A binder for the gp6-like head-tail connector, a phage protein from Acinetobacter, has to cover a helical patch of hydrophobic side chains while accommodating the lysines and scattered acids around it. The starting point was a 63-residue minibinder of two helices joined by a loop. Every structure here was predicted, and every effect on binding came from a model's assessment of the interface rather than from measurement.

Target sequence: MPLTVNDVLEKLKFDVDDDTKTYMEFYLEASTEIVQEHVGVKFDPEKKKHQLAIVLLCEYYIKNPAVDKGLQSNGYYLPESVFAILNHDYKPLAI

Starting binder: SKKEEKEELLEELLERYKSAVKKFDKSLGDEDDDEDKKTLESLFDLAMEAAEEEVEEIEEEEE

This is the structural model for those sequences.
Amino acid sequence: MPLTVNDVLEKLKFDVDDDTKTYMEFYLEASTEIVQEHVGVKFDPEKKKHQLAIVLLCEYYIKNPAVDKGLQSNGYYLPESVFAILNHDYKPLAI
Amino acid sequence: SKKEEKEELLEELLERYKSAVKKFDKSLGDEDDDEDKKTLESLFDLAMEAAEEEVEEIEEEEE
Repeated sequence: MPLTVNDVLEKLKFDVDDDTKTYMEFYLEASTEIVQEHVGVKFDPEKKKHQLAIVLLCEYYIKNPAVDKGLQSNGYYLPESVFAILNHDYKPLAI
Repeated sequence: SKKEEKEELLEELLERYKSAVKKFDKSLGDEDDDEDKKTLESLFDLAMEAAEEEVEEIEEEEE
């Protein structure tokens, strides 16, 4: 099941109220687009690795409201920690 | 053994995901209260789920 606004709020331990849900709806949509563009055709909204990256980006945006303007300046910059989660180089050479 | 390799992969992925989560949360503002600890623990649980899912996908590709 894909992430919902309530899921993100619950994982980040925010109160579930109308104002916070409005902020999070925007951030969830933006974060999902960023992860989807980074991952490409392998993006799966139900995959836990992608959901973790989305949740972290949502946390980033809600704690840094001025980042909306920075995102337009920086394009699709992923924080290093989010990029590290999505990078296939995490797999050891296990054959 | 294959079981040992799976456990090593899971441990490595889990540590990498948890380290990334912890470093990221610290960069956003490090607060020493109970709410921040609950959020971090919640994100660690998701990181565990992500690591377990990734290991299972790797096993399926071997077939």

The binder's first helix laid Y17, V21, F24 and L28 across the target's I85, L52, L56 and Y60. Its second helix ran past the target's K11 and L12 and brought several glutamates up to a run of target lysines, K47 to K49.

The first mutant swapped K to S at position 23 and K to Q at position 38, lysines that respectively grazed the target's S81 and rested on its K13. It ranked level with the start, which remained the working design. Both new residues only brushed those partners, suggesting that neither lysine had contributed much.

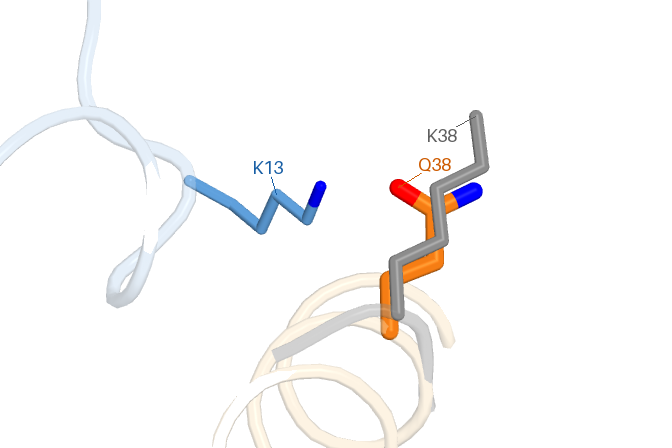
K to Q at position 38 beside target K13, with the old side chain gray, the new one orange and the target blue. These views use one predicted model apiece and draw its polar contacts as dashes; some don't hold up in repeat predictions, and the text doesn't count them.

Next came Y to K at position 17 and E to D at position 53. The tyrosine had lain against target K49 and I85, while the glutamate touched target K47 and hydrogen-bonded to the K48 backbone. Predicted affinity decreased sharply, and the binder could not be placed reliably. Putting a positive charge where a ring had met a lysine was one plausible cause.

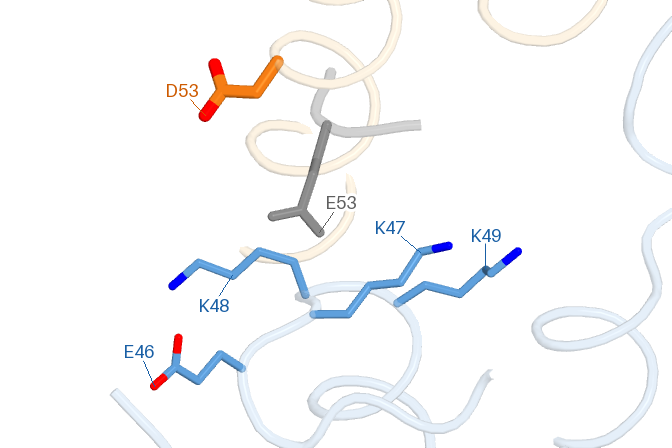
E to D at position 53, overlaid on the earlier pose near target K47 and K48.

In the first helix, F to I at position 24 was paired with D to F at position 25. The phenylalanine had contacted target L56, Y60, P79 and S81, and the aspartate sat near target E59. This mutant ranked better and became the working design. I24 kept most of those contacts, trading S81 for V82, and F25 leaned on E59. Replacing repulsion between two acids with packing probably helped, though neither swap was tested alone.

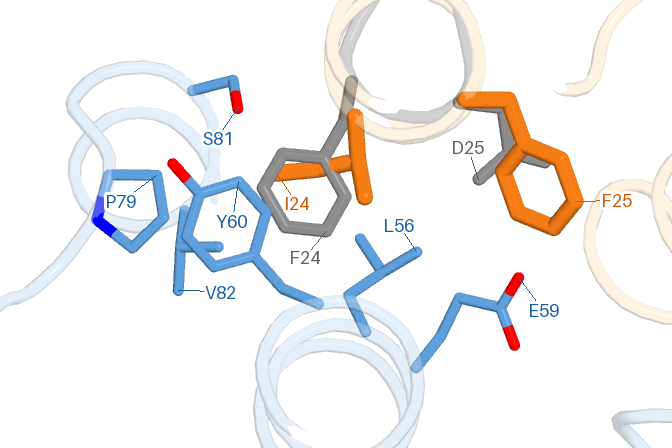
F to I at position 24 and D to F at position 25, among target L56, E59, Y60 and V82.

The next mutant combined E to G at position 8, V to L at 21, L to V at 28 and E to K at 54. On the target, these had respectively skimmed L93, touched L56, covered E59, Y60 and K63, and formed salt bridges with K47 and K49. It scored below the working design. L21 kept its partner and V28 shifted toward target N64, but K54 now faced a like charge in K49, the likeliest cost.

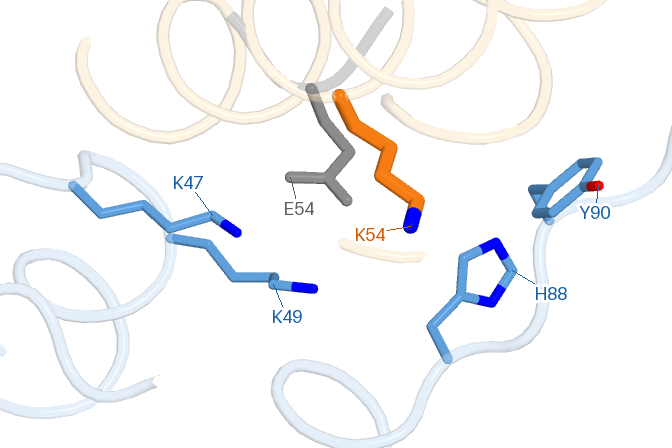
E to K at position 54, near target K47 and K49.

E to R at position 5, V to M at 21, F to K at 25 and A to T at 50 altered a glancing contact with target A94 and firmer ones with L56, E59 and the K48–K49 pair. The set was predicted to be severely damaging. No dependable complex emerged, although a branched threonine may have been too bulky where alanine had fitted.

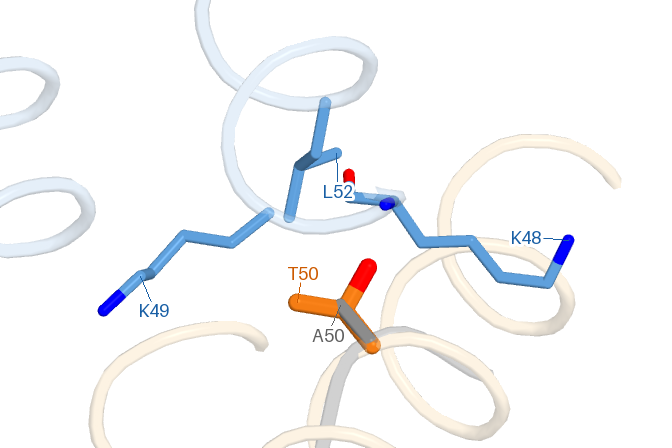
A to T at position 50, beside target K48, K49 and L52.

Y to Q at position 17 and A to Y at position 50 changed two neighbours of target K49, the first also touching L52 and I85, the second K48. The mutant ranked far worse, with its placement uncertain. It may have lost hydrophobic cover at one spot while crowding the other.

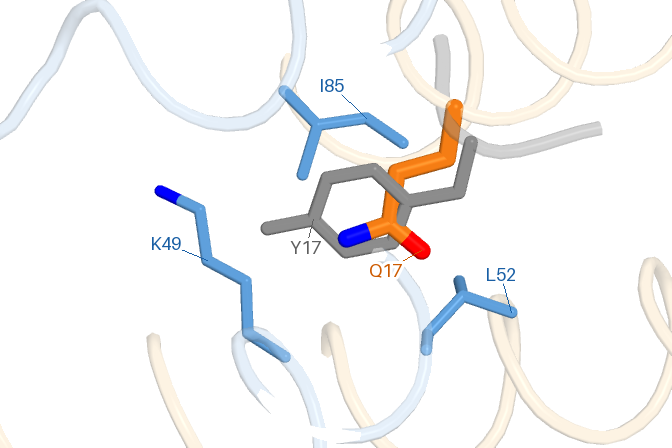
Y to Q at position 17, among target K49, L52 and I85.

Another mutant carried L to Q at position 28, E to D at 35, A to E at 50 and I to V at 58. The leucine had covered target E59, Y60 and K63, the glutamate grazed K13, the alanine met K48 and K49, and the isoleucine touched Y90. A much weaker binder was expected, and no convincing pose was found. Lost nonpolar packing or crowding at position 50 could have outweighed any attraction between the added acid and the lysines.

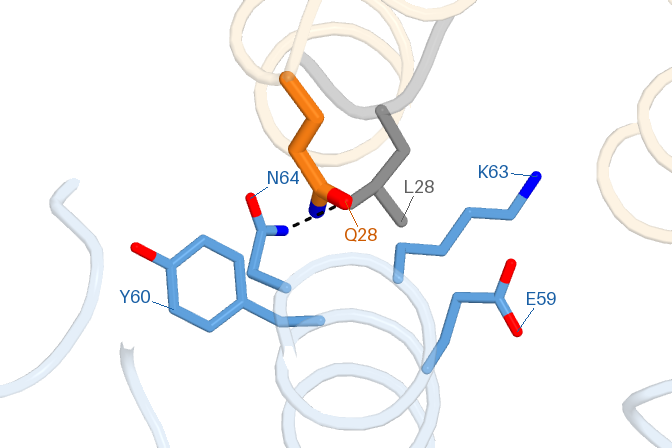
L to Q at position 28, near target E59, Y60 and K63.

E to W at position 8 came with D to E at 36, L to R at 46 and E to R at 54. E8 had hardly reached target L93, but L46 lay on target K11 and L52, and D36 and E54 paired with target lysines (K63, and K47 with K49). The mutant scored far below the working design. Its geometry was unresolved, but two new arginines facing a lysine-rich surface were probably repelled.

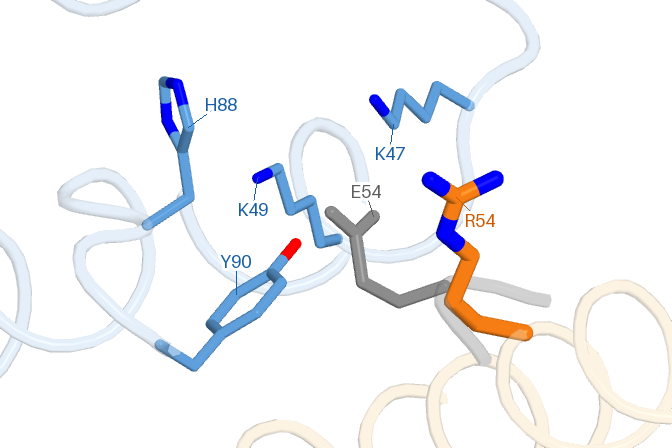
E to R at position 54, overlaid on the earlier pose near target K47 and K49.

Then came E to R at position 8, K to Q at 23, I to M at 24 and I to Y at 58, whose main target neighbours were L93, S81, the L56–Y60 patch and Y90. These swaps were predicted to be tolerated, and were not kept. R8 had no lasting contact and Y58 only a faint one, while Q23 and M24 preserved most of the packing. Flexible, nonpolar methionine apparently stood in for isoleucine.

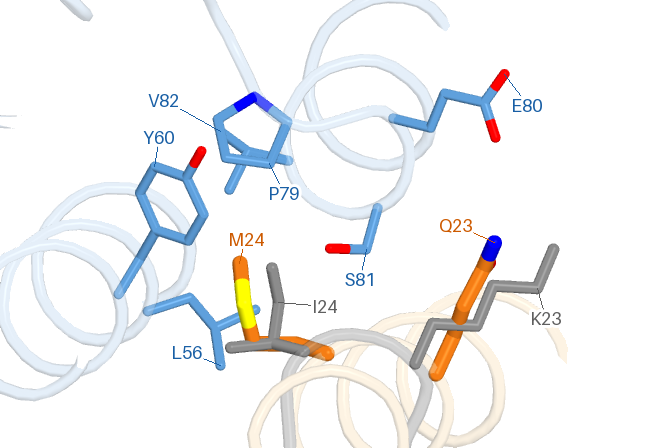
I to M at position 24 and K to Q at position 23, near target L56, Y60, P79 and S81.

A to S at position 20 and L to F at position 46 replaced residues seated on target S81 and I85 and on target K11 and L52. Predicted affinity hardly moved, so the working design stood. S20 hydrogen-bonded to the S81 backbone and F46 additionally reached target K48 and Q51; the contacts did not explain why no gain followed.

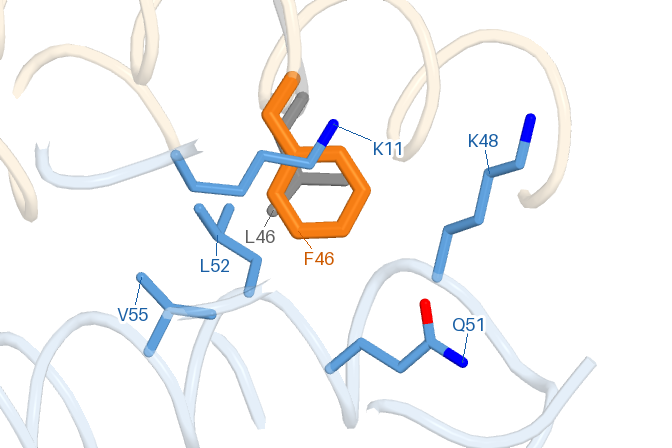
L to F at position 46, among target K11, K48, Q51 and L52.

L to F at position 46 returned alongside I to L at 24, E to R at 35 and T to A at 39. I24 had sat on the target's L56–Y60 patch, E35 had brushed its K13, and T39 had hydrogen-bonded to its L12 backbone. This combination scored above the working design and replaced it. R35 now bonded to that backbone, lay along target K13 and F14, and formed a salt bridge with target E59, despite nearby K63. L24 and A39 kept nonpolar contacts, and F46 spread out as before. The arginine offered an attractive explanation, but was not isolated.

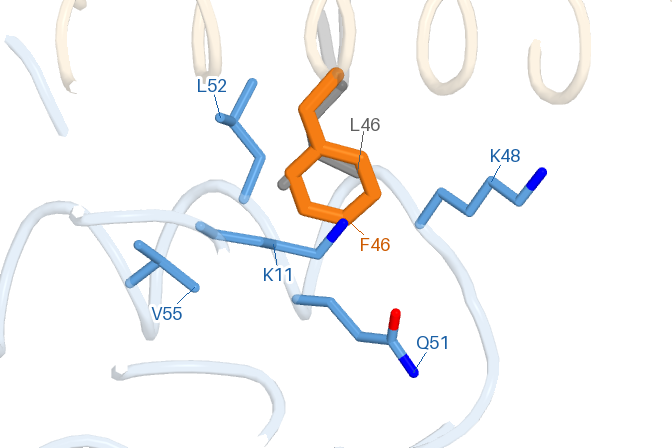
L to F at position 46, shown with target K11, K48, Q51, L52 and V55.

R to A at position 16 and K to A at position 38 trimmed residues that had bonded to the target's D89 backbone and leaned on its K13. The ranking was essentially unchanged, and neither swap was retained. A16 met target H88 and A38 still touched K13, so the long side chains seemed dispensable.

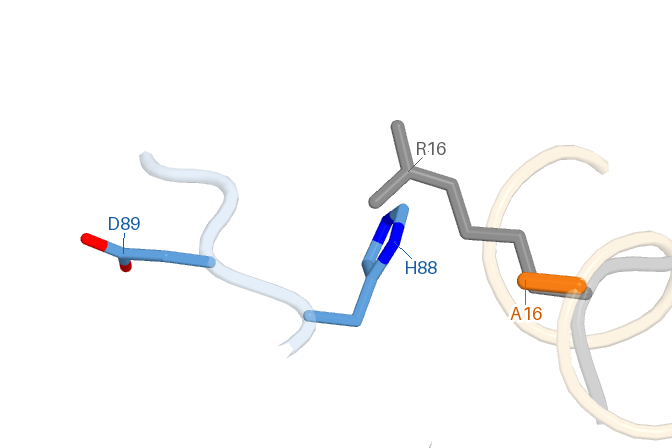
R to A at position 16, beside target H88 and D89.

L to Y at position 24 and F to S at position 46 changed the cover over target L56 and Y60 and over target K11, K48, Q51 and L52. Predicted affinity decreased steeply. Y24 left L56 and bonded to the Y60 backbone, S46 made only a hydrogen bond to K11, and binder L28 lost packing too. The polar bonds apparently could not repay the lost hydrophobic contact.

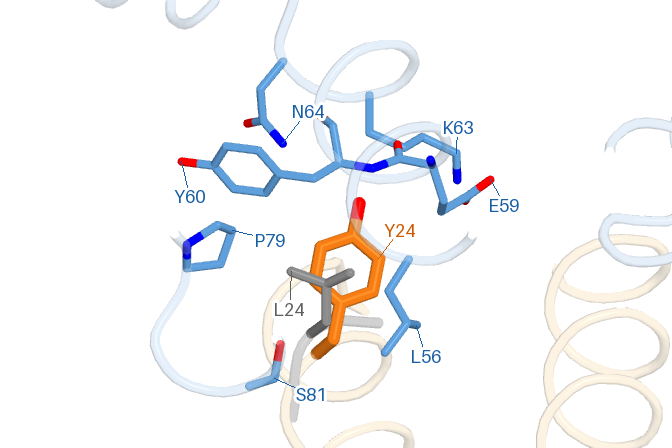
L to Y at position 24, near target L56, E59 and Y60.

The following mutant had L to Q at position 13, Y to W at 17, E to Q at 54 and E to A at 59. In order, these residues had engaged the target's Y90, its K49, L52 and I85, its K47, K49 and Y90, and its L93. It was expected to be a weaker binder. Q13 moved to target H88, W17 missed L52, Q54 made no salt bridges and A59 lost contact; any of these could have contributed.

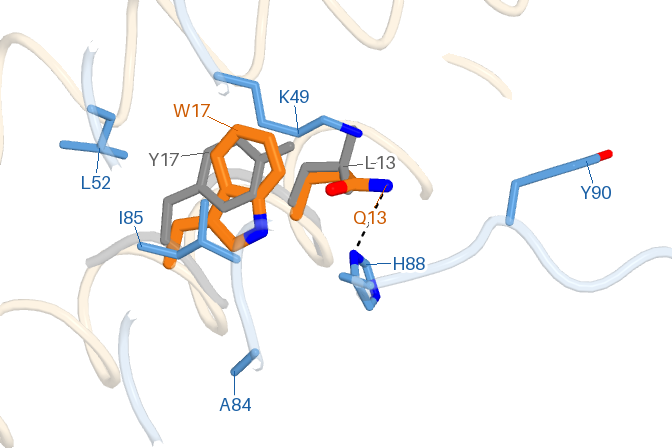
Y to W at position 17 and L to Q at position 13, near target K49, L52, I85, H88 and Y90.

E to L at position 5, D to G at 36, E to A at 61 and E to L at 62 removed four acids. E5 had skimmed target L93 and A94, D36 paired with target K63 close to target E59, E61 had no regular partner, and E62 held target P92 and L93. The set was predicted to be advantageous and became the working design. None of the new residues touched the target steadily, so direct contacts explained little. Binder F25 gained target L56 while L24 lost Y60; less repulsion from E59, or a backbone adjustment at the glycine, may have mattered.

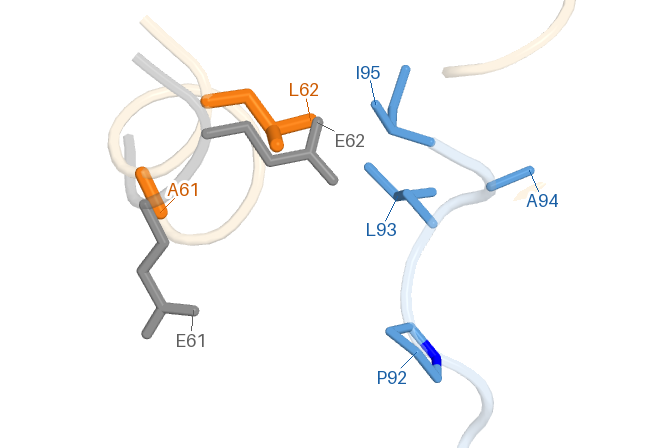
E to L at position 62 and E to A at position 61, near target P92 to I95.

Y to F at position 17 was tried with D to E at 30, D to T at 33 and D to K at 45. Y17 had covered target K49, L52 and I85, and loop residue D30 sat by target E59 and K63; the other two were free. The mutant scored about even and was set aside. E30 kept a salt bridge to K63, and F17 retained all three partners, suggesting that the tyrosine hydroxyl was unnecessary.

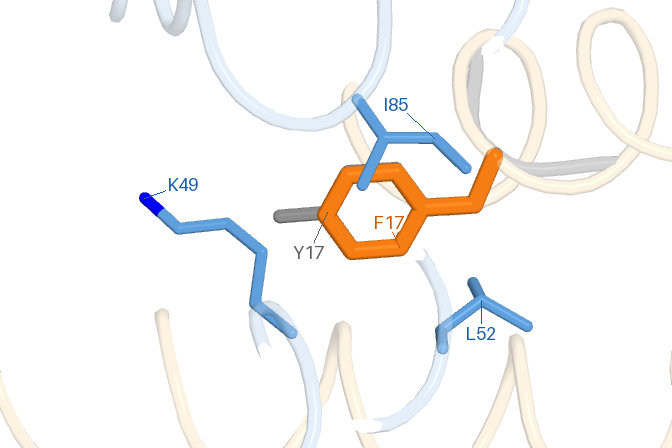
Y to F at position 17, among target K49, L52 and I85.

K to N at position 23 and S to L at position 42 replaced a salt bridge to target E80 and a hydrogen bond to the target's K11 backbone. The pair was predicted to be tolerated, leaving the working design in place. N23 just reached target S81, while L42 settled on K11 and K13, perhaps offsetting the lost polar contacts.

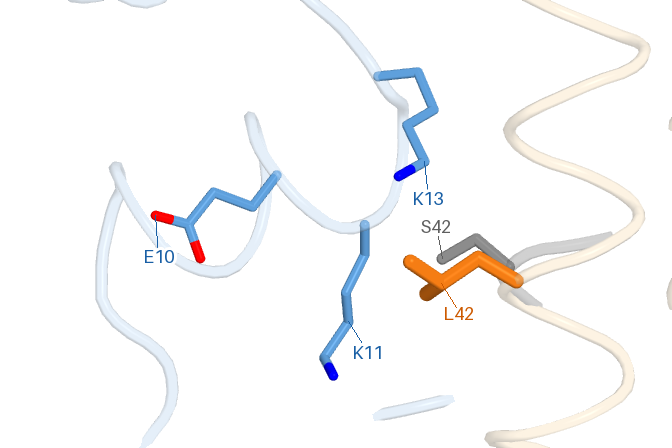
S to L at position 42, beside target E10, K11 and K13.

R to Y at position 16 and Y to E at 17 accompanied E to L at 53 and E to D at 54. R16 had touched the target only lightly, Y17 lay on its K49, L52 and I85, and the glutamates held its lysine run. The mutant ranked much worse. Y16 found target A84 and H88, but E17 scarcely made contact, L53 lacked the bond to the K48 backbone, and the shorter D54 bridged only K49. Losing the ring at 17 was probably a substantial part of the cost.

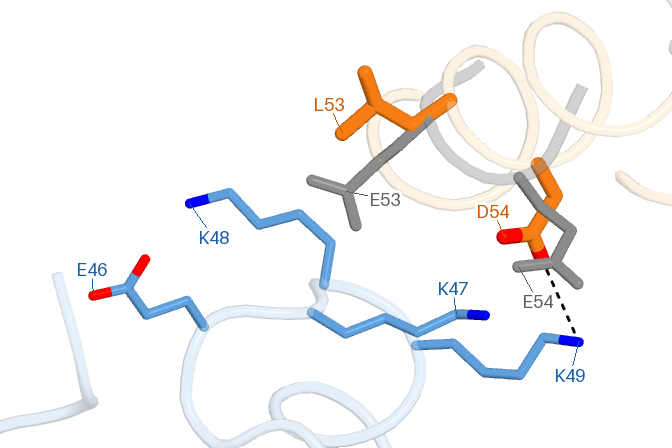
E to D at position 54 and E to L at position 53, near target K47, K48 and K49.

L to D at position 9, L to R at 43, F to N at 46 and E to R at 54 changed the partners of target Y90, of L12 and V55, of the surface around L52, and of K47 and K49. Together they were predicted to be highly damaging. No trustworthy pose remained, plausibly because three hydrophobic contacts turned polar while a complementary charge was reversed.

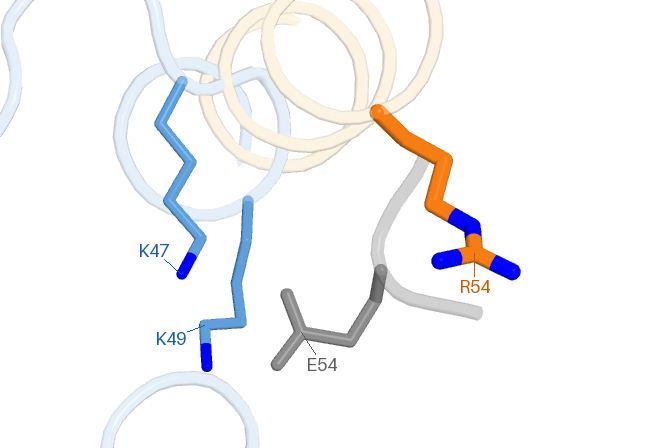
E to R at position 54, superposed on the earlier pose beside target K47 and K49.

The best design overall was therefore the mutant that had shed four acids. It carried L5, L24, F25, R35, G36, A39, F46, A61 and L62, ranked far better than the start, and had a confidently predicted interface.

Final binder: SKKELKEELLEELLERYKSAVKKLFKSLGDEDDDRGKKALESLFDFAMEAAEEEVEEIEEALE

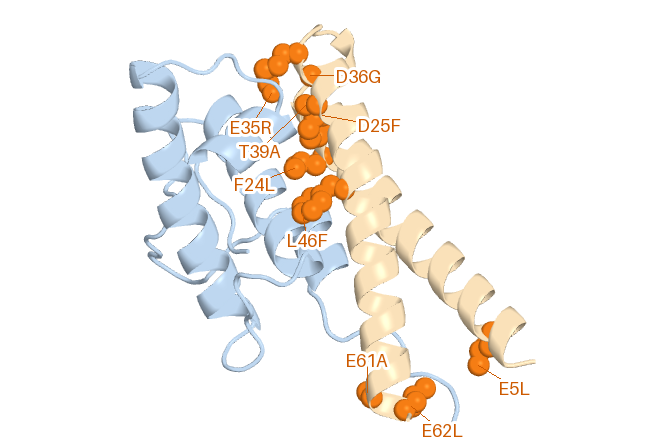
The final complex, with the target pale blue, the binder pale orange and side chains that differ from the start as orange spheres.

Because swaps always came in groups, the preferences at single positions remained inferences. On the binder's first helix, the predictions favored tyrosine or phenylalanine at 17, over target K49, L52 and I85, and nonpolar residues at 24, 25 and 28 (best as leucine, phenylalanine and leucine) along target L56 to K63. On the second, they favored leucine at 43, phenylalanine or leucine at 46, a small alanine at 50, and glutamate at 54, long enough to reach both target K47 and K49. Arginine at 35 and the removal of acids at 25 and 36 appeared to suit target E59, while binder positions 23, 38 and 42 were more forgiving. The changes to avoid, by these predictions, were polar or charged replacements for the rings at 17 and 46, added bulk at 50, and a positive charge at 54 facing the target's lysines.